Substitutions in an antibody Fv designed against TusD

The target is sulfurtransferase complex subunit TusD from Pseudomonadota: MKYSIVINHSANQSDSPSTALAFAKELIHQKHQIYRVFLYQQAVELANEYQQLATDEEDISTQWRLFSEEHNLDVVVCIAAALRRGVVDKNEAERYTKNGNNCTEHFELAGLGQLIDAVVQSDRVISF

The starting Fv, numbered sequentially along its heavy (H:) and light (L:) chains, is: VH: EVQLQQSGPELEKPGASVKISCMASGYDFTKYQMNWVKQSNGKSLEWIGNIIPKDEYIRYNQKFKDKATLTVDKSSSTAYMQLKSLTSEDSAVYYCARSPPGKYLEDNGSYWGQGTSVTVSS VL: DIVMTQSPATLSVTPGDRVSLSCRASQSVSTRLHWYQQKSHESPRLLIKYATESVIPSRFSGSGSGSDFTLSINSVEPEDVGVYYCQNVKSYPFTFGSGTKLEIK

Predicted starting complex, target first:
Amino acid sequence: MKYSIVINHSANQSDSPSTALAFAKELIHQKHQIYRVFLYQQAVELANEYQQLATDEEDISTQWRLFSEEHNLDVVVCIAAALRRGVVDKNEAERYTKNGNNCTEHFELAGLGQLIDAVVQSDRVISF
Amino acid sequence: EVQLQQSGPELEKPGASVKISCMASGYDFTKYQMNWVKQSNGKSLEWIGNIIPKDEYIRYNQKFKDKATLTVDKSSSTAYMQLKSLTSEDSAVYYCARSPPGKYLEDNGSYWGQGTSVTVSS
Amino acid sequence: DIVMTQSPATLSVTPGDRVSLSCRASQSVSTRLHWYQQKSHESPRLLIKYATESVIPSRFSGSGSGSDFTLSINSVEPEDVGVYYCQNVKSYPFTFGSGTKLEIK
């Protein structure tokens, strides 16, 4: 089956990002397809490369980045939520004259059209 | 040094099967996607599919789903592609290729095997 | 399937020219596009990943996002003769363009 995953909460708020990752890994183990991972609302903070945790803390953001690269996942970050929370890619940093950019490499800042596409194309959409 | 060494040329009759090997060295075989690509007439490139050796997750191009079977042997760091029910349209050069790394998989570059010529006689 | 359209099919140039090769996707691939060079009797070689990221410091650069992409060669040399391919890596299947053959006049 073809799944898409929506994450709504930051790792600082809840276990949603960790639960979503465990679910995504099980989808792969069960030979299901992941069509898109959409980071919405507070979860856009998972794409913030400037976050620094203590060395003894579990870094779920890094785990998502590695997993996404290993499986060539299409990870989309809600652009409105990201910009509001200070997460910018190279293009948006240039557009708004920011001194740098911090969005995870190859995660795509995009609008809700990408979520709608995921709903249309997927057999199931699971929200965390 | 990363190398992908493919098995040698194949000459087969219509209806036969062939299994092409791609032996990887110089990197952690289990961490990187292995792709297979068909090149017809020295020009057209078609993506056949890929396999992730770590979890043996496979994706096929729908055009090749009933033609090709992708497998790996993790102990020998070797990927395989079997082509079945060969026709003259299967005559091509076939490549294995490791996907380009991103930032978080730390090995450099994209690597391609030398290609395996498959010729299906009439 | 996403169709990748490359133009021109053949490009004849003089050494030292600055040239641009076009690749257009039938729907947006964001920045998930790779460029390859294939010289005669060789396997393809990755030049640019993710539209703009040069794999090797070189005369090659990539630009574009969405559906229109360009590979630029800032000063063509005789060793650049070959066929150049773009590849969609946004959605499966990861289709290739038909290629642009680069020749020296």

Every structure and outcome here is a computed view of the interface, and none is a laboratory measurement.

Problem 1. Is H:G102R + H:Y104L bad news for binding?

Solution. Yes, predicted binding suffers, and the starting design remains the incumbent. In CDR-H3, H:Arg102 trades glycine's backbone hydrogen bond to target Glu69 for packing there and contacts with Asn72, Leu73 and His106. H:Tyr104 hydrogen-bonds to target Glu49 and Glu69 and lies against Arg65 and Thr104, whereas leucine finds no lasting partner. Neither substitution can be blamed alone.

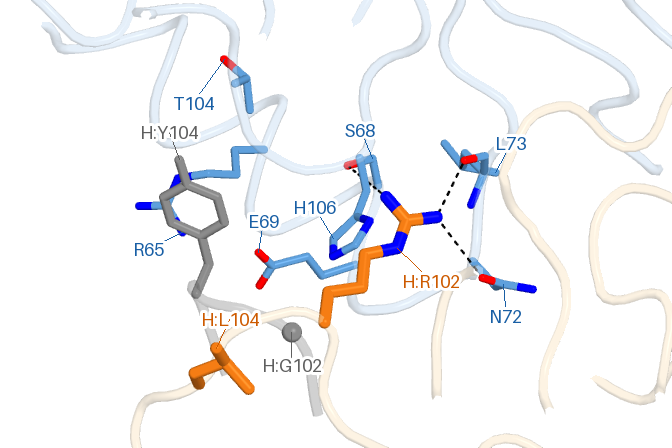
H:G102R + H:Y104L, with old side chains gray, new ones orange, and target residues, including Glu69, Asn72 and His106, blue. These views use one predicted model apiece and draw its polar contacts as dashes; the discussion ignores those that don't recur across predictions.

Problem 2. Does H:I52L weaken the interaction with the target?

Solution. No, the modelled interaction tightens, and this mutant becomes the incumbent. In CDR-H2, isoleucine touches target His71, while leucine reaches Glu70 as well. H:Tyr57 also settles against His71, although hydrogen bonds from H:Gln33 to target Glu70, and from H:Asp55 and H:Glu56 to target Lys31, disappear. Leucine's different branching may fit this helix end better.

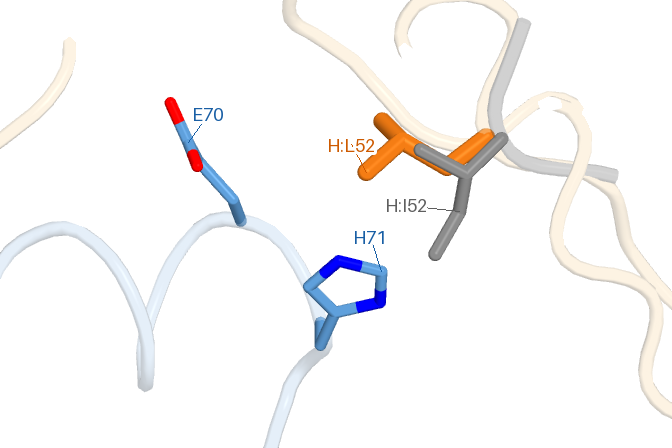
H:I52L beside target Glu70 and His71.

Problem 3. Could H:L105F give the binder a tighter hold?

Solution. No, the predicted hold is looser, and leucine stays. H:Leu105 rests against target Leu66 and Glu69, with a backbone hydrogen bond to the latter. Phenylalanine touches Glu69 and Glu70 but loses Leu66 and that bond. The rigid ring may sit awkwardly here, even though H:Tyr104 gains a hydrogen bond to target Arg65.

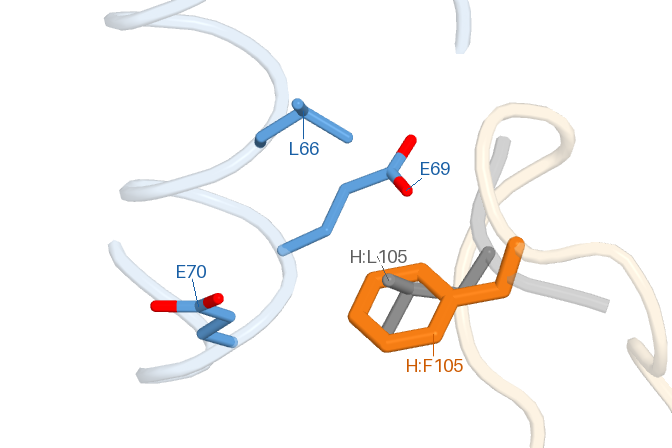
H:L105F with target Leu66, Glu69 and Glu70.

Problem 4. Is H:Y104K bad news for binding?

Solution. No, the prediction is neutral, and the incumbent stands. Tyrosine engages target Glu49, Glu69 and Thr104, while lysine keeps no stable contact, and its neighbours H:Lys103 and H:Leu105 also lose contacts with Glu69. Elsewhere, L:Lys90 gains a hydrogen bond to target Gln114. The contacts do not explain why these losses cost so little.

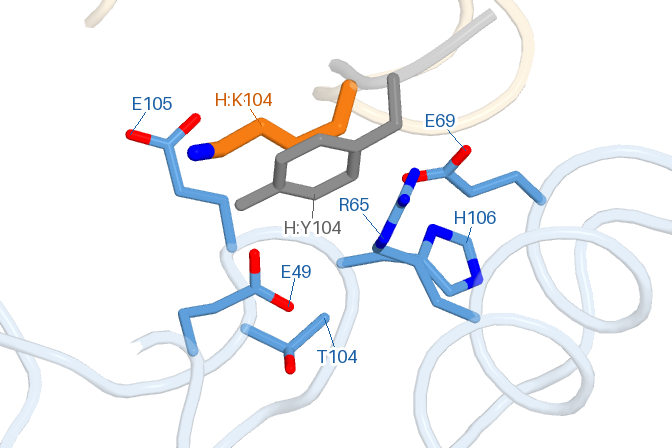
H:Y104K among target residues including Glu49, Glu69 and Thr104.

Problem 5. Does H:Y104Q weaken the interaction?

Solution. Yes, the computed interaction weakens, and the mutant is dropped. The binder docks differently, with glutamine hydrogen-bonding to target Asp74 and the backbone of Tyr35 instead of to Glu49 and Glu69. Because lysine gives up tyrosine's contacts without a clear penalty, the changed docking is a likelier cause than their loss alone.

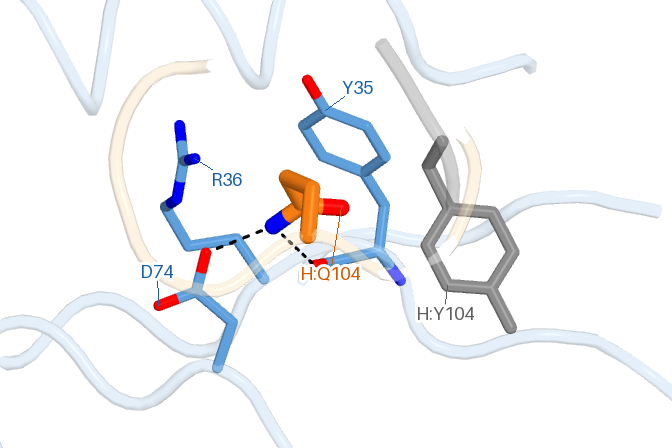
H:Y104Q near target Tyr35, Arg36 and Asp74, with the old binder overlaid on the new pose.

Problem 6. Could H:K54H tighten the hold on the target?

Solution. No, a far looser hold is predicted, so lysine stays. H:Lys54 in CDR-H2 forms a salt bridge with target Glu70, and the histidine mutant cannot be placed reliably. Histidine is shorter and mostly uncharged at neutral pH, so it probably cannot maintain that pairing.

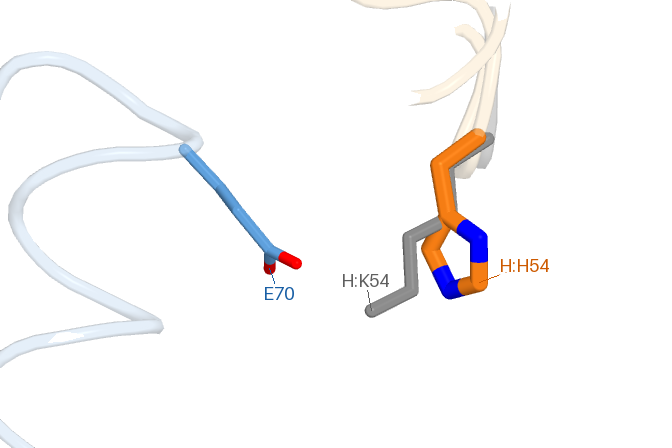
H:K54H beside target Glu70, with the mutant overlaid on the incumbent's pose.

Problem 7. Does H:L105R spell bad news for binding?

Solution. No, expected binding is about the same, and the incumbent remains. Arginine abandons leucine's contacts with target Leu66 and Glu69 without settling elsewhere. H:Tyr104 loses its hydrogen bonds to Glu49 and Glu69 but meets the target's Lys90 and Glu105, while L:Thr31 gains a hydrogen bond to target Glu108. These rearrangements may offset the losses.

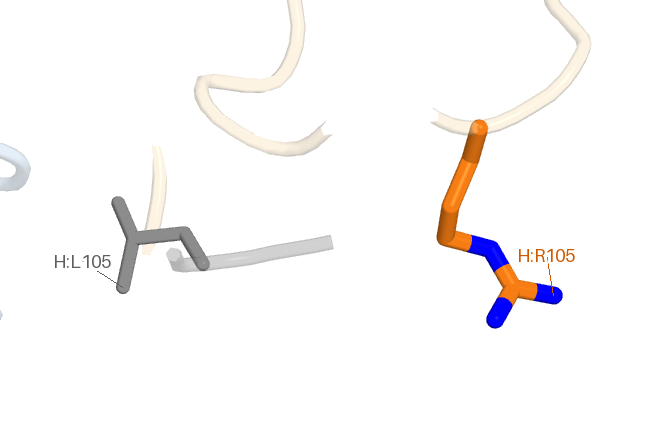
H:L105R, with the old binder overlaid on the new pose and no target residue near enough to draw.

Problem 8. Does L:K90D weaken the interaction?

Solution. Yes, the predicted interaction is much weaker, and the mutant is discarded. L:Lys90 in CDR-L3 makes salt bridges with target Asp74 and Glu108, despite lying near the positive Arg36. With aspartate, no dependable complex emerges. A negative charge might suit Arg36, but repulsion from the acidic residues probably dominates.

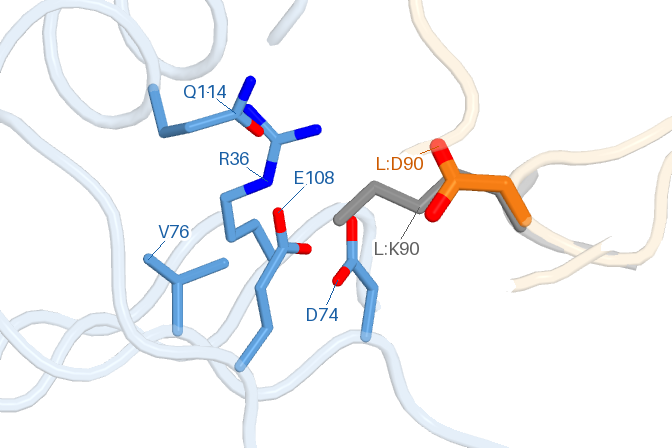
L:K90D overlaid on the incumbent's pose, near target Arg36, Asp74 and Glu108.

Problem 9. Could L:K90N give a tighter hold?

Solution. No, the modelled hold is far looser, and lysine is retained. Neutral asparagine cannot reproduce the salt bridges to target Asp74 and Glu108, and the binder's placement is again uncertain. Taken with the aspartate result, this suggests that avoiding repulsion is not enough: the site seems to need lysine's charge, its reach, or both.

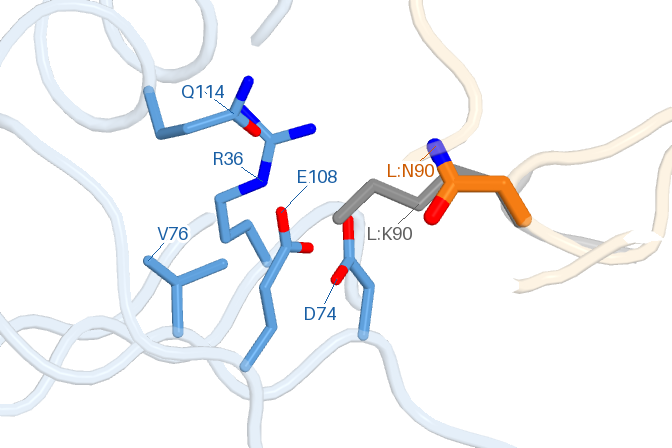
L:K90N overlaid on the incumbent's pose, near target Arg36, Asp74 and Glu108.

Problem 10. Is L:R32W bad news for binding?

Solution. Yes, predicted binding suffers badly, so arginine stays. L:Arg32 in CDR-L1 hydrogen-bonds to the backbone of target His106, whereas tryptophan only leans against that residue. The binder shifts, losing the L:Ser30 hydrogen bond to target Glu108 and the packing of L:Lys90 against Asp74 and H:Leu105 against Glu69. The bulky ring may displace both chains.

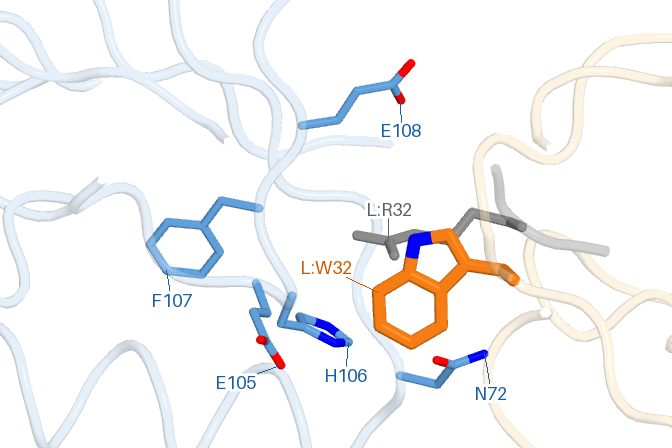
L:R32W with target residues including Asn72, His106 and Glu108.

Problem 11. Does H:Y104M weaken the interaction?

Solution. Yes, the computed interaction weakens sharply, and tyrosine is kept. Methionine lacks the ring and hydroxyl that tyrosine presents to the patch around target Glu49, Glu69 and Thr104, and no trustworthy arrangement is found. Lysine lacks them too but is tolerated, perhaps because its charge suits these acidic surroundings, though no stable contact confirms this.

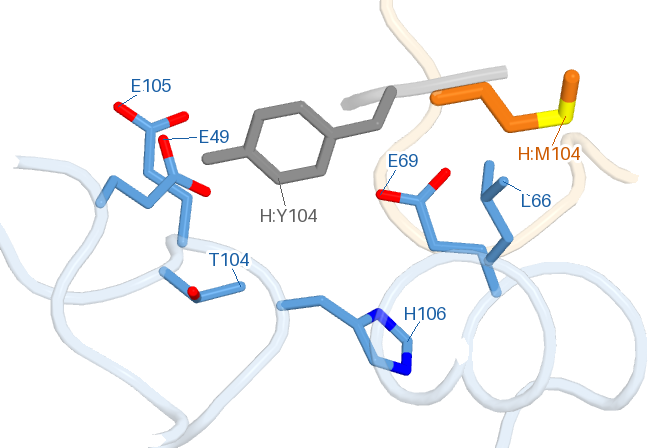
H:Y104M overlaid on the incumbent's pose, near target Glu49, Glu69 and Thr104.

Problem 12. Could H:D55L + L:R32K tighten the binder's hold?

Solution. No, a much looser hold is expected, and neither substitution is kept. In the incumbent, H:Asp55 hydrogen-bonds to target His71 and L:Arg32 to the backbone of target His106, while the mutant has no reliable docking. Leucine's side chain cannot hydrogen-bond and lysine lacks arginine's broad donor group, so either or both could be responsible.

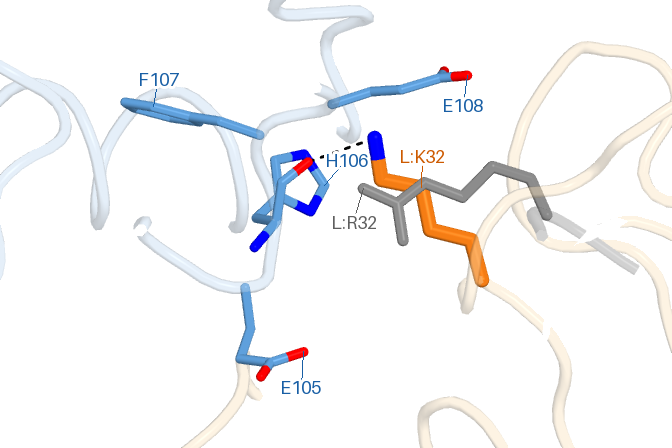
L:R32K beside target Glu105, His106, Phe107 and Glu108.

Problem 13. Is H:K54E bad news for binding?

Solution. Yes, modelled binding falls steeply, and the incumbent stands. The salt bridge to target Glu70 becomes a close approach of negative charges. H:Leu105 also lets go of target Glu69, and L:Ser30 loses its packing against target Glu108. Together with the histidine mutant, this points to a need for positive charge here.

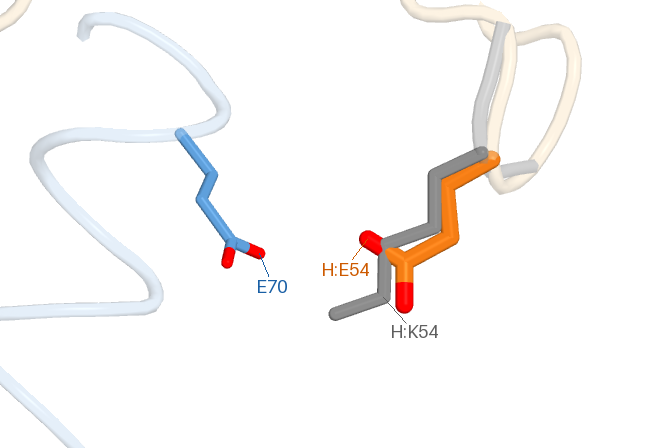
H:K54E next to target Glu70.

Problem 14. Does H:D55N weaken the interaction?

Solution. Yes, it is predicted to weaken greatly, so aspartate stays. H:Asp55 hydrogen-bonds to target His71, and asparagine leaves the binder without a well-defined position. Since the side chains are nearly the same size, the carboxylate's charge or its arrangement of acceptors probably matters.

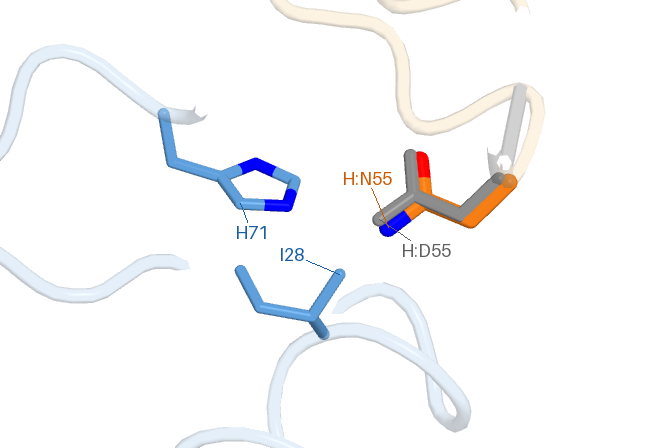
H:D55N overlaid on the incumbent's pose, with target Ile28 and His71.

Problem 15. Could H:L52T + H:L105D give a tighter hold?

Solution. No, the computed hold is far looser, and both leucines remain. H:Thr52 keeps target His71 but no longer reaches Glu70. H:Asp105 leaves target Leu66 and Glu69, and its loop neighbours lose Glu69 too, despite new light-chain contacts with target Glu108 and Gln114. Reduced packing and repulsion from the acidic helix are both plausible, but cannot be separated.

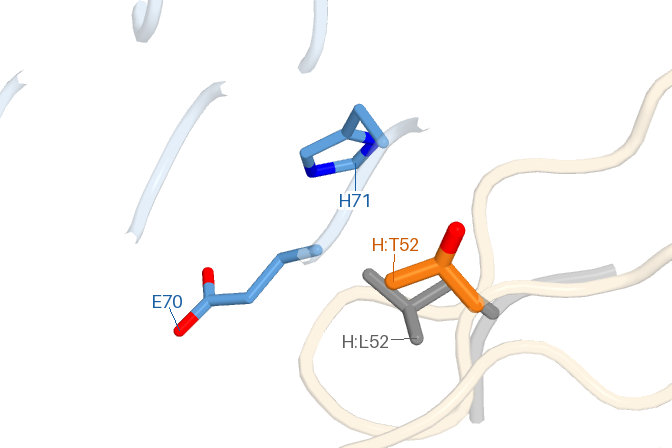
H:L52T beside target Glu70 and His71.

Problem 16. Is H:S99I bad news for binding?

Solution. No, predicted binding hardly changes, and serine stays. Neither side chain consistently touches the target from this CDR-H3 position. Hydrogen bonds appear elsewhere, from H:Pro101 and L:Arg32 to target His106 and from H:Tyr104 to target Arg65, but they bring no clear benefit.

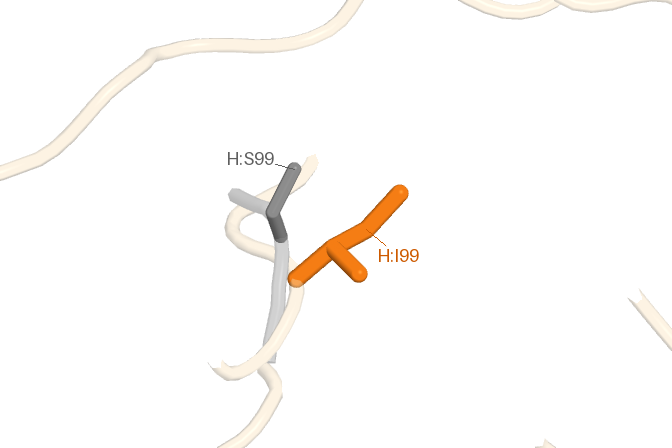
H:S99I, with no target residue near enough to draw.

Problem 17. Does H:P101L + L:S30L weaken the interaction?

Solution. No, the predicted interaction tightens, and this mutant becomes the incumbent. H:Leu101 only grazes target Glu69 and Asn72, where proline has no regular partner. L:Leu30 gives up serine's hydrogen bond to target Glu108 but spreads across Glu108, Ala110 and Gln114. L:Thr31 now hydrogen-bonds to Glu108, while L:Lys90 loses its salt bridge to it. Broader light-chain packing is a plausible explanation, but removing proline could also reshape CDR-H3, and neither substitution is tested alone.

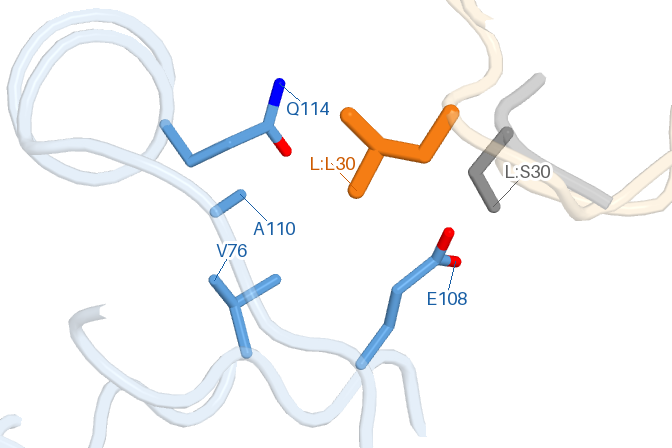
L:S30L with target Val76, Glu108, Ala110 and Gln114.

The best design carries H:I52L + H:P101L + L:S30L, has a confidently modelled interface, and is predicted to bind far better than the start. Its sequence is: VH: EVQLQQSGPELEKPGASVKISCMASGYDFTKYQMNWVKQSNGKSLEWIGNILPKDEYIRYNQKFKDKATLTVDKSSSTAYMQLKSLTSEDSAVYYCARSPLGKYLEDNGSYWGQGTSVTVSS VL: DIVMTQSPATLSVTPGDRVSLSCRASQSVLTRLHWYQQKSHESPRLLIKYATESVIPSRFSGSGSGSDFTLSINSVEPEDVGVYYCQNVKSYPFTFGSGTKLEIK

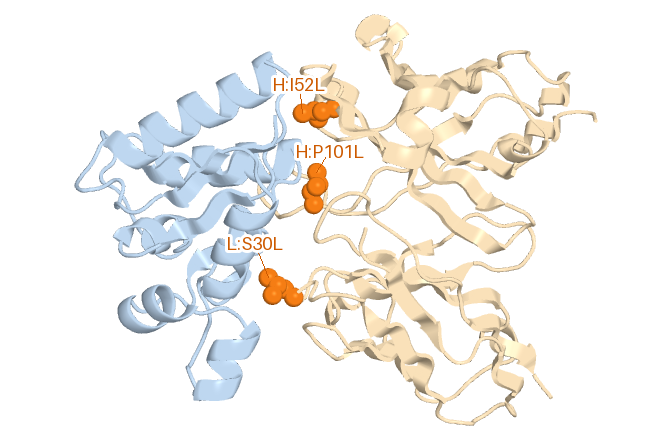
The whole final complex, with the target pale blue, the binder pale orange, and the side chains from H:I52L + H:P101L + L:S30L as orange spheres.

Against TusD, the predictions favor matched charges with leucine packing nearby. In CDR-H2, that means H:Lys54 opposite target Glu70, H:Asp55 at His71, and H:Leu52 against both. H:Tyr57, never varied, covers target Ile28, Lys31, His32 and His71. In the light chain, they favor L:Lys90 at target Asp74 and L:Arg32 at the His106 backbone and Glu108, which L:Thr31 also engages. L:Leu30 over target Ala110 and Gln114 is favored in combination with H:Leu101.

CDR-H3 is less clear-cut. H:Leu105 still touches target Glu69 in the final design, and nothing tried improves on it or on H:Tyr104, although arginine is tolerated in place of the leucine and lysine in place of the tyrosine. The predictions argue against glutamine or methionine for H:Tyr104, aromatic bulk in place of H:Leu105 or L:Arg32, and neutralizing or reversing the charges of H:Lys54 and L:Lys90. At H:Asp55, even the closely related amide is best avoided.